# A nanobody against the TATA-box-binding protein of Nitrosotenuis

The binder covered a mixed surface on the TATA-box-binding protein of Nitrosotenuis: one side of a helix, the neighbouring strands and their connecting loops, with aromatic side chains lying among charged ones. Every structure and verdict on binding here was predicted, and none was measured.

Target sequence: MEFVRKITQDDFVIITNRLRTDFNLIFYKSDDPSIMESFKIFTRVKNIKTIYYKNGTLLVRGDAATPEYQHVLDVITSILNPQ

Starting nanobody: QVQLQESGGGSVQAGGSLKLSCAASGRTFSIDVFGWFRQAPGQDREFVATIKPNGNTVYADSVKGRFTISRDNAKNTGYLQMNSLKPEDTAVYYCAANVRLSSSPLGYETYWGQGTQVTVSS

Predicted complex (target, then binder):
């Protein structure tokens, strides 16, 4: 399952800092020049891959059946749609 | 820059124990996550364990209950206590550290050690 959204760099920083509170993140360098930042979120079951592209695209790939993936998506959507 | 130095690898018989260390050194930095990964010949690098500064841990299912990750924040050092070792644990073990270099909003960098060999024989 992939979640894809155009976001600002400021929102990406906020999302990343919030995810670091709940999860353990490892950041990876990529040879792909279109990628600004990438990291994996390690869980007991399956890792969640996150890529932020230089054009502002956020991609989040994980197993939609897991509670951890839903938690990540809830964090992201709550930041993008604040109350 | 940050440099990571693994130590503590070696050869043991099945059922034995080893403790790996990963010492971080370099410029002023703060370490968020320490991680241990391993790679056996012909395999992709596999997640083993991670630990946050507050002590929160995640383990791969294959090592849960046998391995314990820990860290000494004052020494910028991470550890992996490996008990009840099996031949399937044979691999090169790599440590990783996520570092935030201050001032940069996207300045997270992960540094990797060179690896230390762990060999478990029957």
């Amino acid at each position: 399952m992939e979640f894809v959204r155009k976001i600002t760099q400021d929102d990406f920083v906020i999302i990343t800092n919030r995810l670091r509170t709940d999860f353990n993140l490892i950041f990876y360098k990529s040879d792909d020049p279109s990628i600004m930042e990438s990291f994996k979120i390690f869980t007991r079951v399956k890792n969640i891959k996150t890529i932020y592209y230089k054009n502002g695209t956020l991609l989040v790939r994980g197993d939609a059946a897991t509670p951890e993936y839903q938690h990540v998506l809830d964090v992201i959507t709550s930041i993008l749609n604040p109350q | 820059q940050v440099q990571l130095q693994e130590s503590g690898g070696g050869s043991v018989q099945a059922g034995g124990s080893l403790k790996l260390s990963c010492a971080a050194s370099g410029r002023t930095f703060s370490i968020d996550v320490f991680g241990w990964f391993r790679q056996a010949p012909g395999q992709d690098r596999e997640f083993v364990a991670t630990i946050k500064p507050n002590g929160n841990t995640v383990y791969a299912d294959s090592v849960k209950g046998r391995f314990t990750i820990s860290r000494d924040n004052a020494k910028n050092t991470g550890y992996l206590q490996m008990n009840s070792l099996k031949p399937e644990d044979t691999a090169v073990y790599y440590c990783a550290a996520n570092v935030r270099l201050s001032s940069s909003p996207l300045g997270y960098e992960t540094y990797w050690g060179q690896g230390t060999q762990v060999t478990v024989s029957s």

Numbering runs sequentially along each chain, and residues belong to the binder unless identified as the target's. A script chose the substitutions, applying each set to the best design so far, called the parent sequence.

## Trial 1: T50H, L106Y

T50 in CDR2 hydrogen-bonded to target N24, while L106 in CDR3 rested on the target's helix at F12 and V13. With T50H and L106Y, the nanobody was far less likely to bind, by the model. No reliable complex emerged. Either larger ring may have crowded its site.

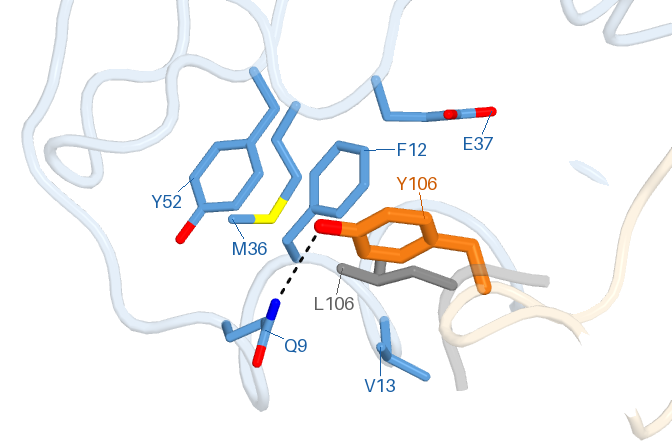
L106Y near target F12, V13 and M36, with the old side chain gray, the new one orange and target residues blue. Dashes in these pictures mark polar contacts in a single prediction; the text goes by what most predictions agree on, which may be fewer bonds.

## Trial 2: N56R, N98T, R100P, Y108I

N56 grazed target N24, and N98 hydrogen-bonded to the target's L25 backbone. R100 lay near the like-charged target R20, while Y108 hydrogen-bonded to that arginine and packed against it and target F27. The model rated the variant far more likely to bind, and it became the parent sequence.

R56 formed hydrogen bonds to the target's T21 backbone and N24, T98 packed on target I26, and I108 kept the tyrosine's packing partners. P100 only brushed target R20. Relief of charge repulsion plausibly helped, although no substitution was isolated.

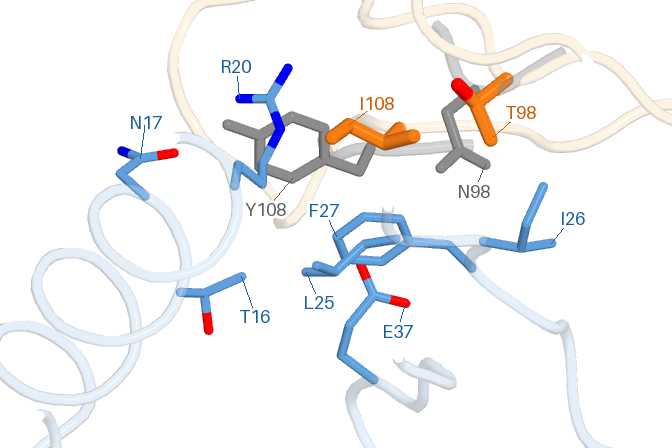
Y108I and N98T near target R20, I26 and F27.

## Trial 3: R56N, L106T

R56 hydrogen-bonded to target T21 and N24, and L106 now lay against target Q9, F12 and M36. Binding was more likely with R56N and L106T, by the model, and both were carried forward.

N56 made little contact, but T106 packed on target F12, T16, F27 and E37, hydrogen-bonding to E37 through backbone and side chain. S104 also bonded to that glutamate. Threonine's methyl and hydroxyl probably suited this partly greasy, partly charged site.

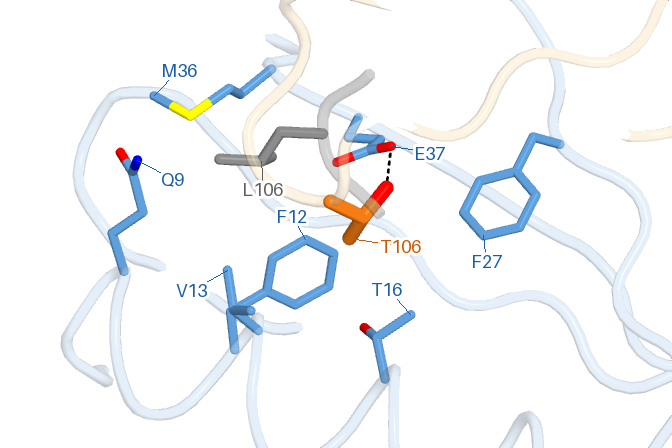
L106T among target F12, T16, F27 and E37.

## Trial 4: V33N, V58H

V33 in CDR1 packed on target N24, and V58 in CDR2 on target T43. Replacing both made binding far less likely in the model. N33 gained a hydrogen bond to the target's L25 backbone, whereas H58 left target T43 and only skimmed target D22 and N24. The new bond apparently could not compensate for losing the valines.

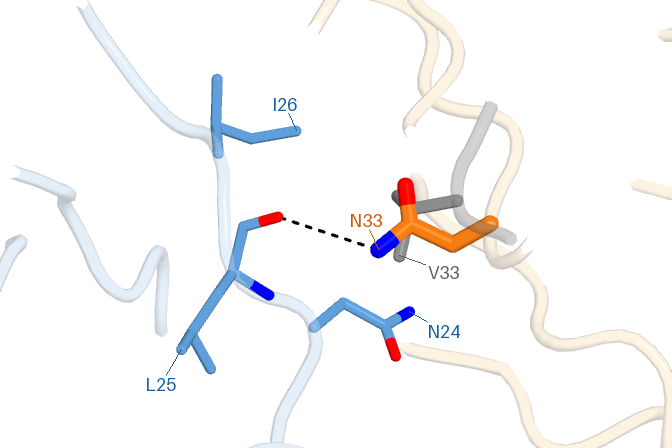
V33N beside target N24, L25 and I26.

## Trial 5: V33W, P105T

V33 touched target N24, and P105 in CDR3 sat against target Q9, F12 and M36. The variant was far less likely to bind, by the model, which found no dependable pose. Tryptophan may have been too large, or the loop may have needed proline's rigidity.

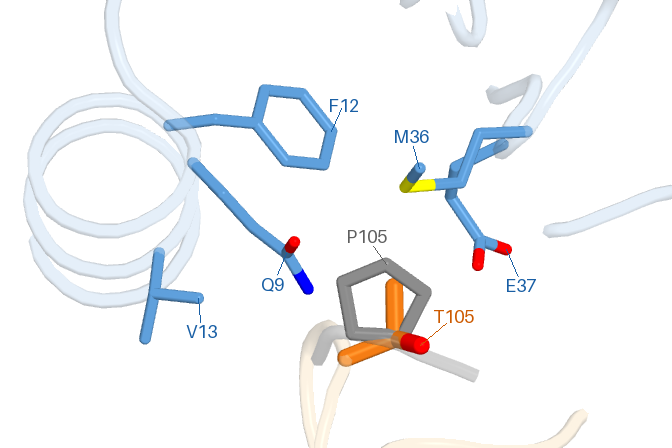
P105T near target Q9, F12 and M36.

## Trial 6: T50Y, I51N, V58Y, I108K

T50 contacted target N24 and I26, I51 grazed target N24, V58 met target T43, and I108 packed on target R20 and F27. By the model, these substitutions left the nanobody far less likely to bind. Its placement was uncertain. Bulkier CDR2 residues and a lysine beside the target's arginine were both plausible liabilities.

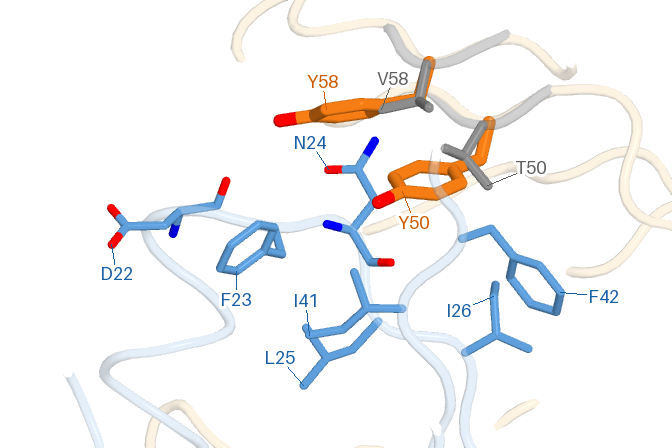
T50Y and V58Y near target N24, I26 and F42, with the variant laid onto the earlier design's pose.

## Trial 7: S104N, E109K

In CDR3, S104 hydrogen-bonded to target E37, and E109 formed a salt bridge with target K29. The model judged the variant far less likely to bind. N104 merely brushed target Q9 and V13, K109 found no stable partner, and framework D61 lost its hold on target R44. Reversing the charge beside a lysine may have helped unsettle the whole interface.

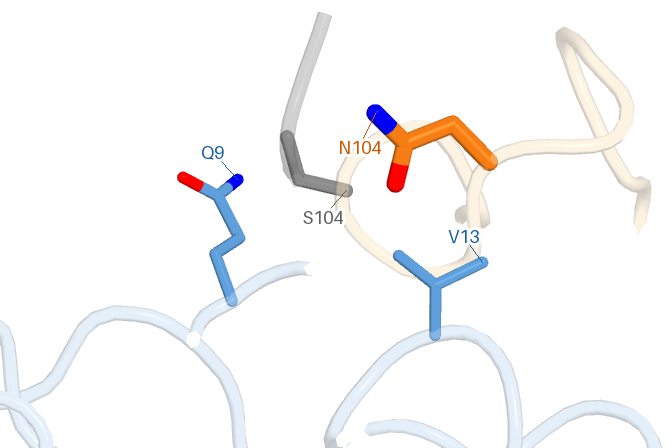
S104N near target Q9 and V13, with the old binder laid onto the new pose.

## Trial 8: V58Y, T110I

V58 rested on target T43, while T110 packed on target F27 and hydrogen-bonded to its backbone. Binding became far less likely, by the model. No convincing pose remained. Isoleucine lacks threonine's hydroxyl and tyrosine needs more room than valine, so either could have been responsible.

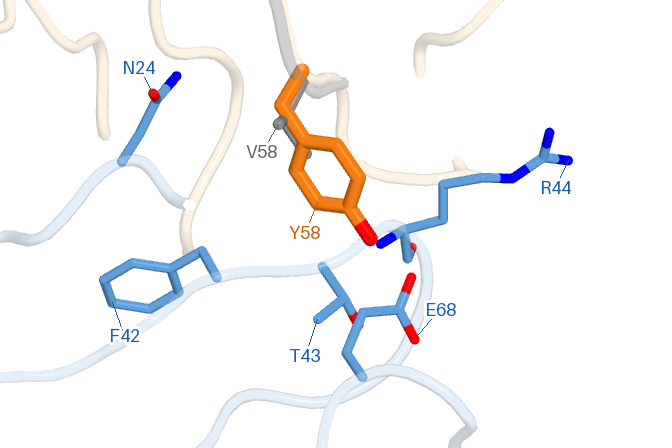
V58Y near target F42, T43 and R44, with the variant laid onto the earlier design's pose.

## Trial 9: V33T, K52E, Y59R, I108Y

V33 packed on target N24, and K52 hydrogen-bonded to the target's backbone at R20 and F23. Y59 grazed target T43 and R44, and I108 lay on target R20 and F27. This combination was far less likely to bind, by the model, and could not be placed reliably. Glutamate cannot donate lysine's hydrogen bonds to backbone carbonyls, which offered one possible explanation.

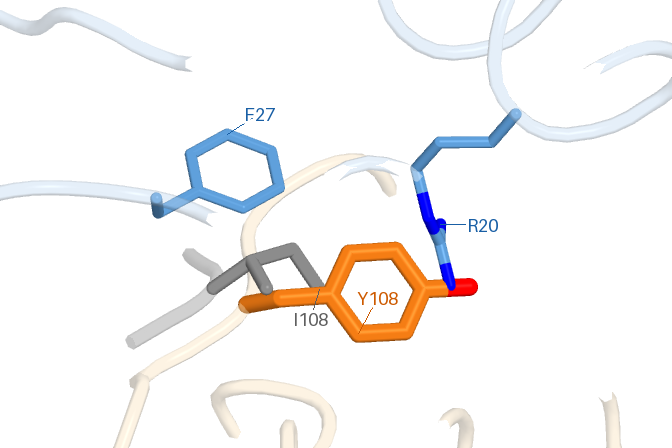
I108Y beside target R20 and F27, with the variant laid onto the earlier design's pose.

## Trial 10: Y59W, T110I

Y59 made only glancing contact with target T43 and R44, and T110 bonded to the target's F27 backbone. The model found binding far less likely and settled on no pose. Suspicion again fell on T110I, though it had never been tried alone.

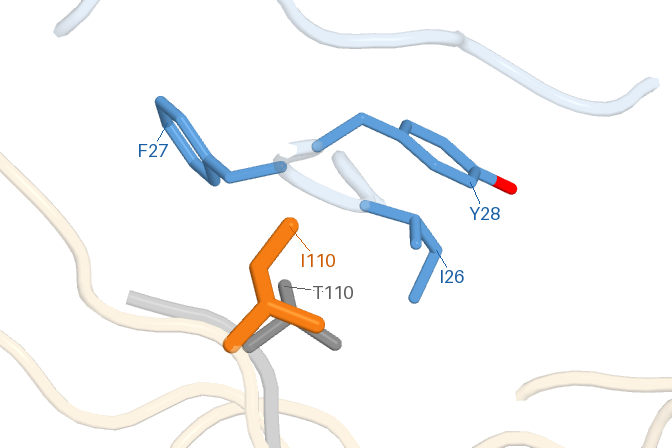
T110I near target I26, F27 and Y28, with the variant laid onto the earlier design's pose.

## Trial 11: S104P, P105E, E109S, T110D

These CDR3 positions spanned the site: S104 met target E37, P105 target Q9, F12 and M36, E109 target K29, and T110 target F27. The altered loop made the nanobody far less likely to bind, by the model. No credible complex formed. Moving the proline may have reshaped the loop, while E105 would have brought like charge near target E37.

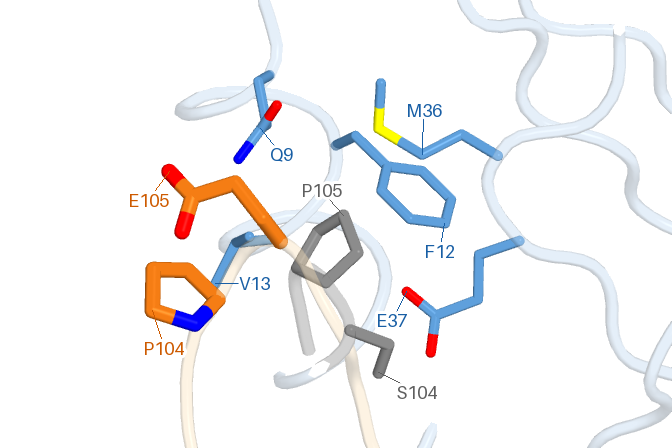
P105E and S104P near target F12, M36 and E37, with the variant laid onto the earlier design's pose.

## Trial 12: N56R, Y59N

Both CDR2 residues were peripheral, N56 brushing target N24 and Y59 target T43 and R44. With N56R and Y59N, the model considered binding more likely, and this became the parent sequence.

R56 hydrogen-bonded to the target's D22 backbone, N59 stayed marginal, and V33 regained packing on target I26. Arginine's reach may have helped, but trial 3 had improved while removing it, so its value remained uncertain.

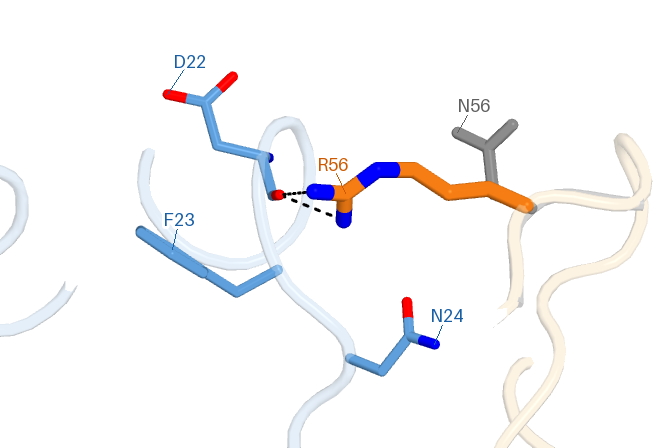
N56R near target D22, F23 and N24.

## Trial 13: V58I, S104R

V58 packed on target T43, and S104 hydrogen-bonded to target E37. By the model, the variant was far less likely to bind. Yet I58 kept its contact, and R104 formed a salt bridge with target E37. P105 lost target F12 and E109 lost its packing on target K29, suggesting that CDR3 had shifted, perhaps to accommodate the arginine.

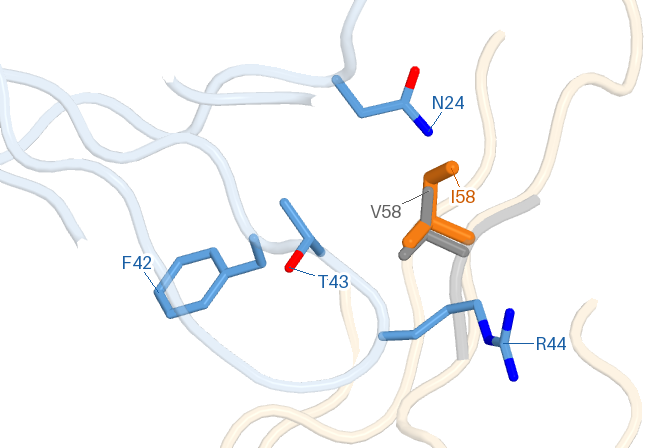
V58I near target F42, T43 and R44.

## Trial 14: T106G, I108Y

T106 packed on target F12, T16 and F27 and bonded to target E37, while I108 lay on target R20 and F27. The variant was about as likely to bind, by the model, and the parent sequence was retained.

G106 kept only the backbone hydrogen bond to target E37. Y108 preserved the packing and added a hydrogen bond to target R20. A gain may have offset a loss, or the backbone bond may have been what mattered most at 106.

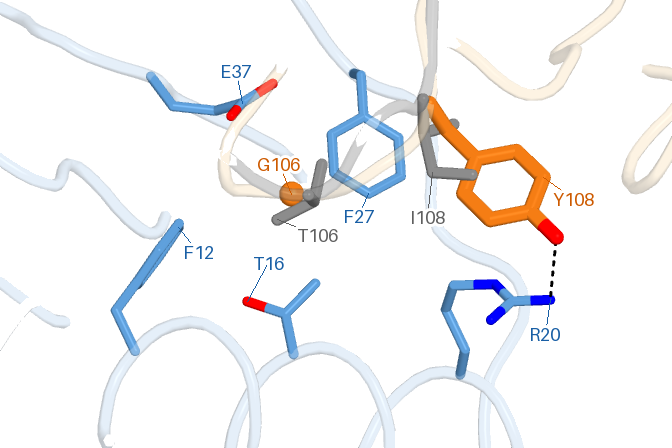
T106G and I108Y among target F12, R20, F27 and E37.

## Trial 15: T50V, T57Y, S104T, T110Q

T50, S104 and T110 hydrogen-bonded to target N24, E37 and F27, respectively, and T57 grazed target N24. These substitutions made binding far less likely in the model, with no trustworthy pose. Valine preserved the shape of T50 but removed its hydroxyl, one of several possible causes.

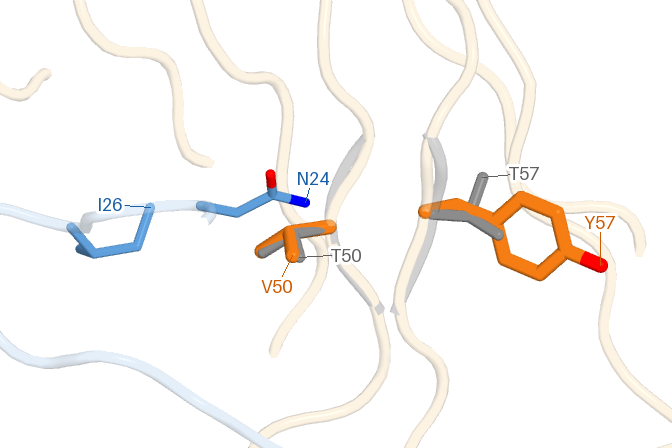
T50V and T57Y near target N24 and I26, with the variant laid onto the earlier design's pose.

## Trial 16: I51V, V58P, P105Y, E109D

I51 skimmed target N24, V58 met target T43, P105 packed on target Q9, F12 and M36, and E109 on target K29. The resulting nanobody was far less likely to bind, by the model. Its position was unresolved. Adding a proline to CDR2 and removing one from CDR3 could have distorted either loop.

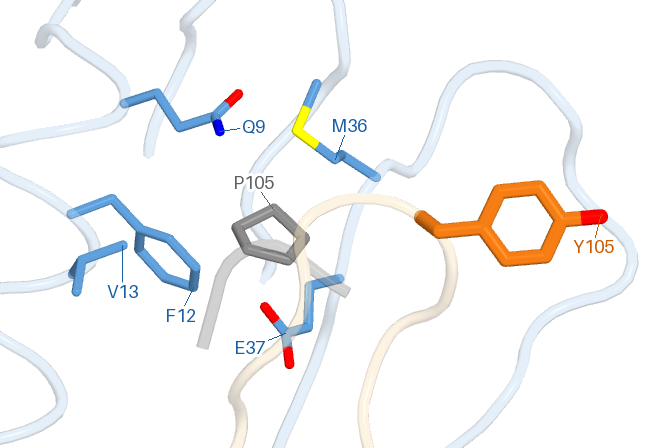
P105Y near target Q9, F12 and M36, with the variant laid onto the earlier design's pose.

## Trial 17: D32S, I108F

D32 in CDR1 formed a salt bridge with target R20, and I108 packed on that arginine and target F27. The model rated the variant far less likely to bind and gave no firm pose. Because an aromatic ring had been tolerated at 108 in trial 14, loss of the salt bridge was the likelier cause.

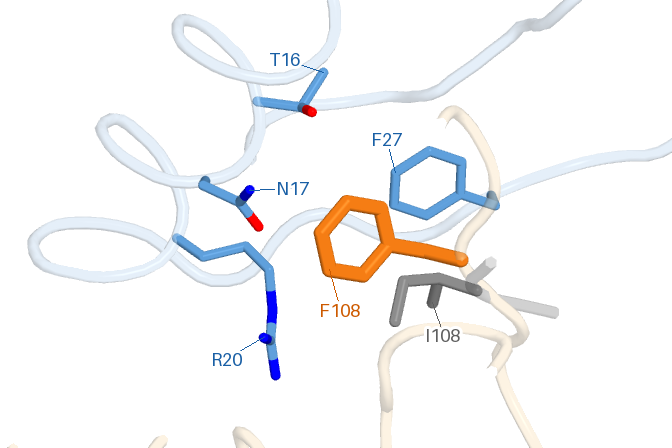
I108F near target R20 and F27.

## Trial 18: N59Y, P105R

N59 lightly touched target R44, and P105 packed on target Q9, F12 and M36. Binding was far less likely after these substitutions, by the model.

Y59 had no steady contact. R105 bonded to the target's M36 backbone and formed a salt bridge with target E37, but left target F12, while D61 lost backbone bonding and packing with target R44. Tyrosine had occupied 59 in earlier parent sequences, so replacing the proline probably cost more.

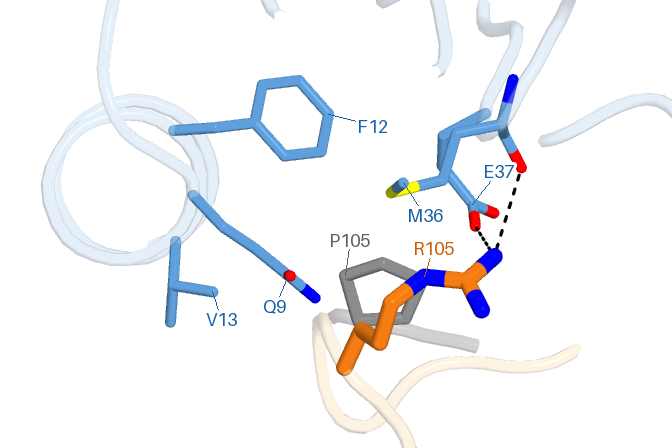
P105R near target Q9, F12, M36 and E37.

## What this target wants from a binder

The best design came from trial 12 and carried N56R, Y59N, N98T, R100P, L106T and Y108I. By the model, it was far more likely to bind than the starting nanobody, with a confidently predicted interface.

Final sequence: QVQLQESGGGSVQAGGSLKLSCAASGRTFSIDVFGWFRQAPGQDREFVATIKPNGRTVNADSVKGRFTISRDNAKNTGYLQMNSLKPEDTAVYYCAATVPLSSSPTGIETYWGQGTQVTVSS

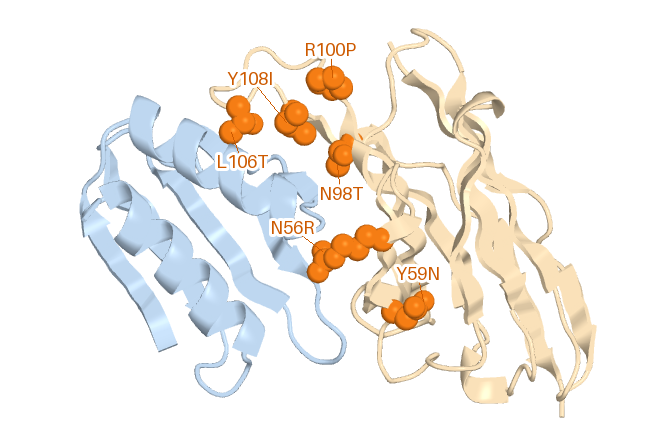
The final complex, with the target pale blue, the binder pale orange and side chains that differ from the start as orange spheres.

The predictions favored a compact CDR3 tip: P105 against target Q9, F12 and M36, flanked by small residues, S104 and T106, hydrogen-bonding to target E37. Around target R20, they favored an acidic D32, an uncharged residue at 100, and isoleucine or possibly tyrosine at 108, which also covered target F27.

Along the target's N24 to K29 stretch, the preferred designs used modest side chains at V33, T50 and T98, a hydrogen bond from T110 to the backbone, and an acidic E109 beside the lysine. K52 and R56 reached the target's backbone nearby, and V58 sat on target T43. The framework completed the interface, with F37 and F47 on target F42, D61 paired with target R44, and W112 on target Y28.

The predictions disfavored variants with bulkier residues at 33, 50 or 58, replacements for P105 or T110, or charge reversals at 52 or 109. Even new salt bridges to target E37 did not make up for disturbed packing. Since substitutions always came in groups, these preferences remained inferences about each position.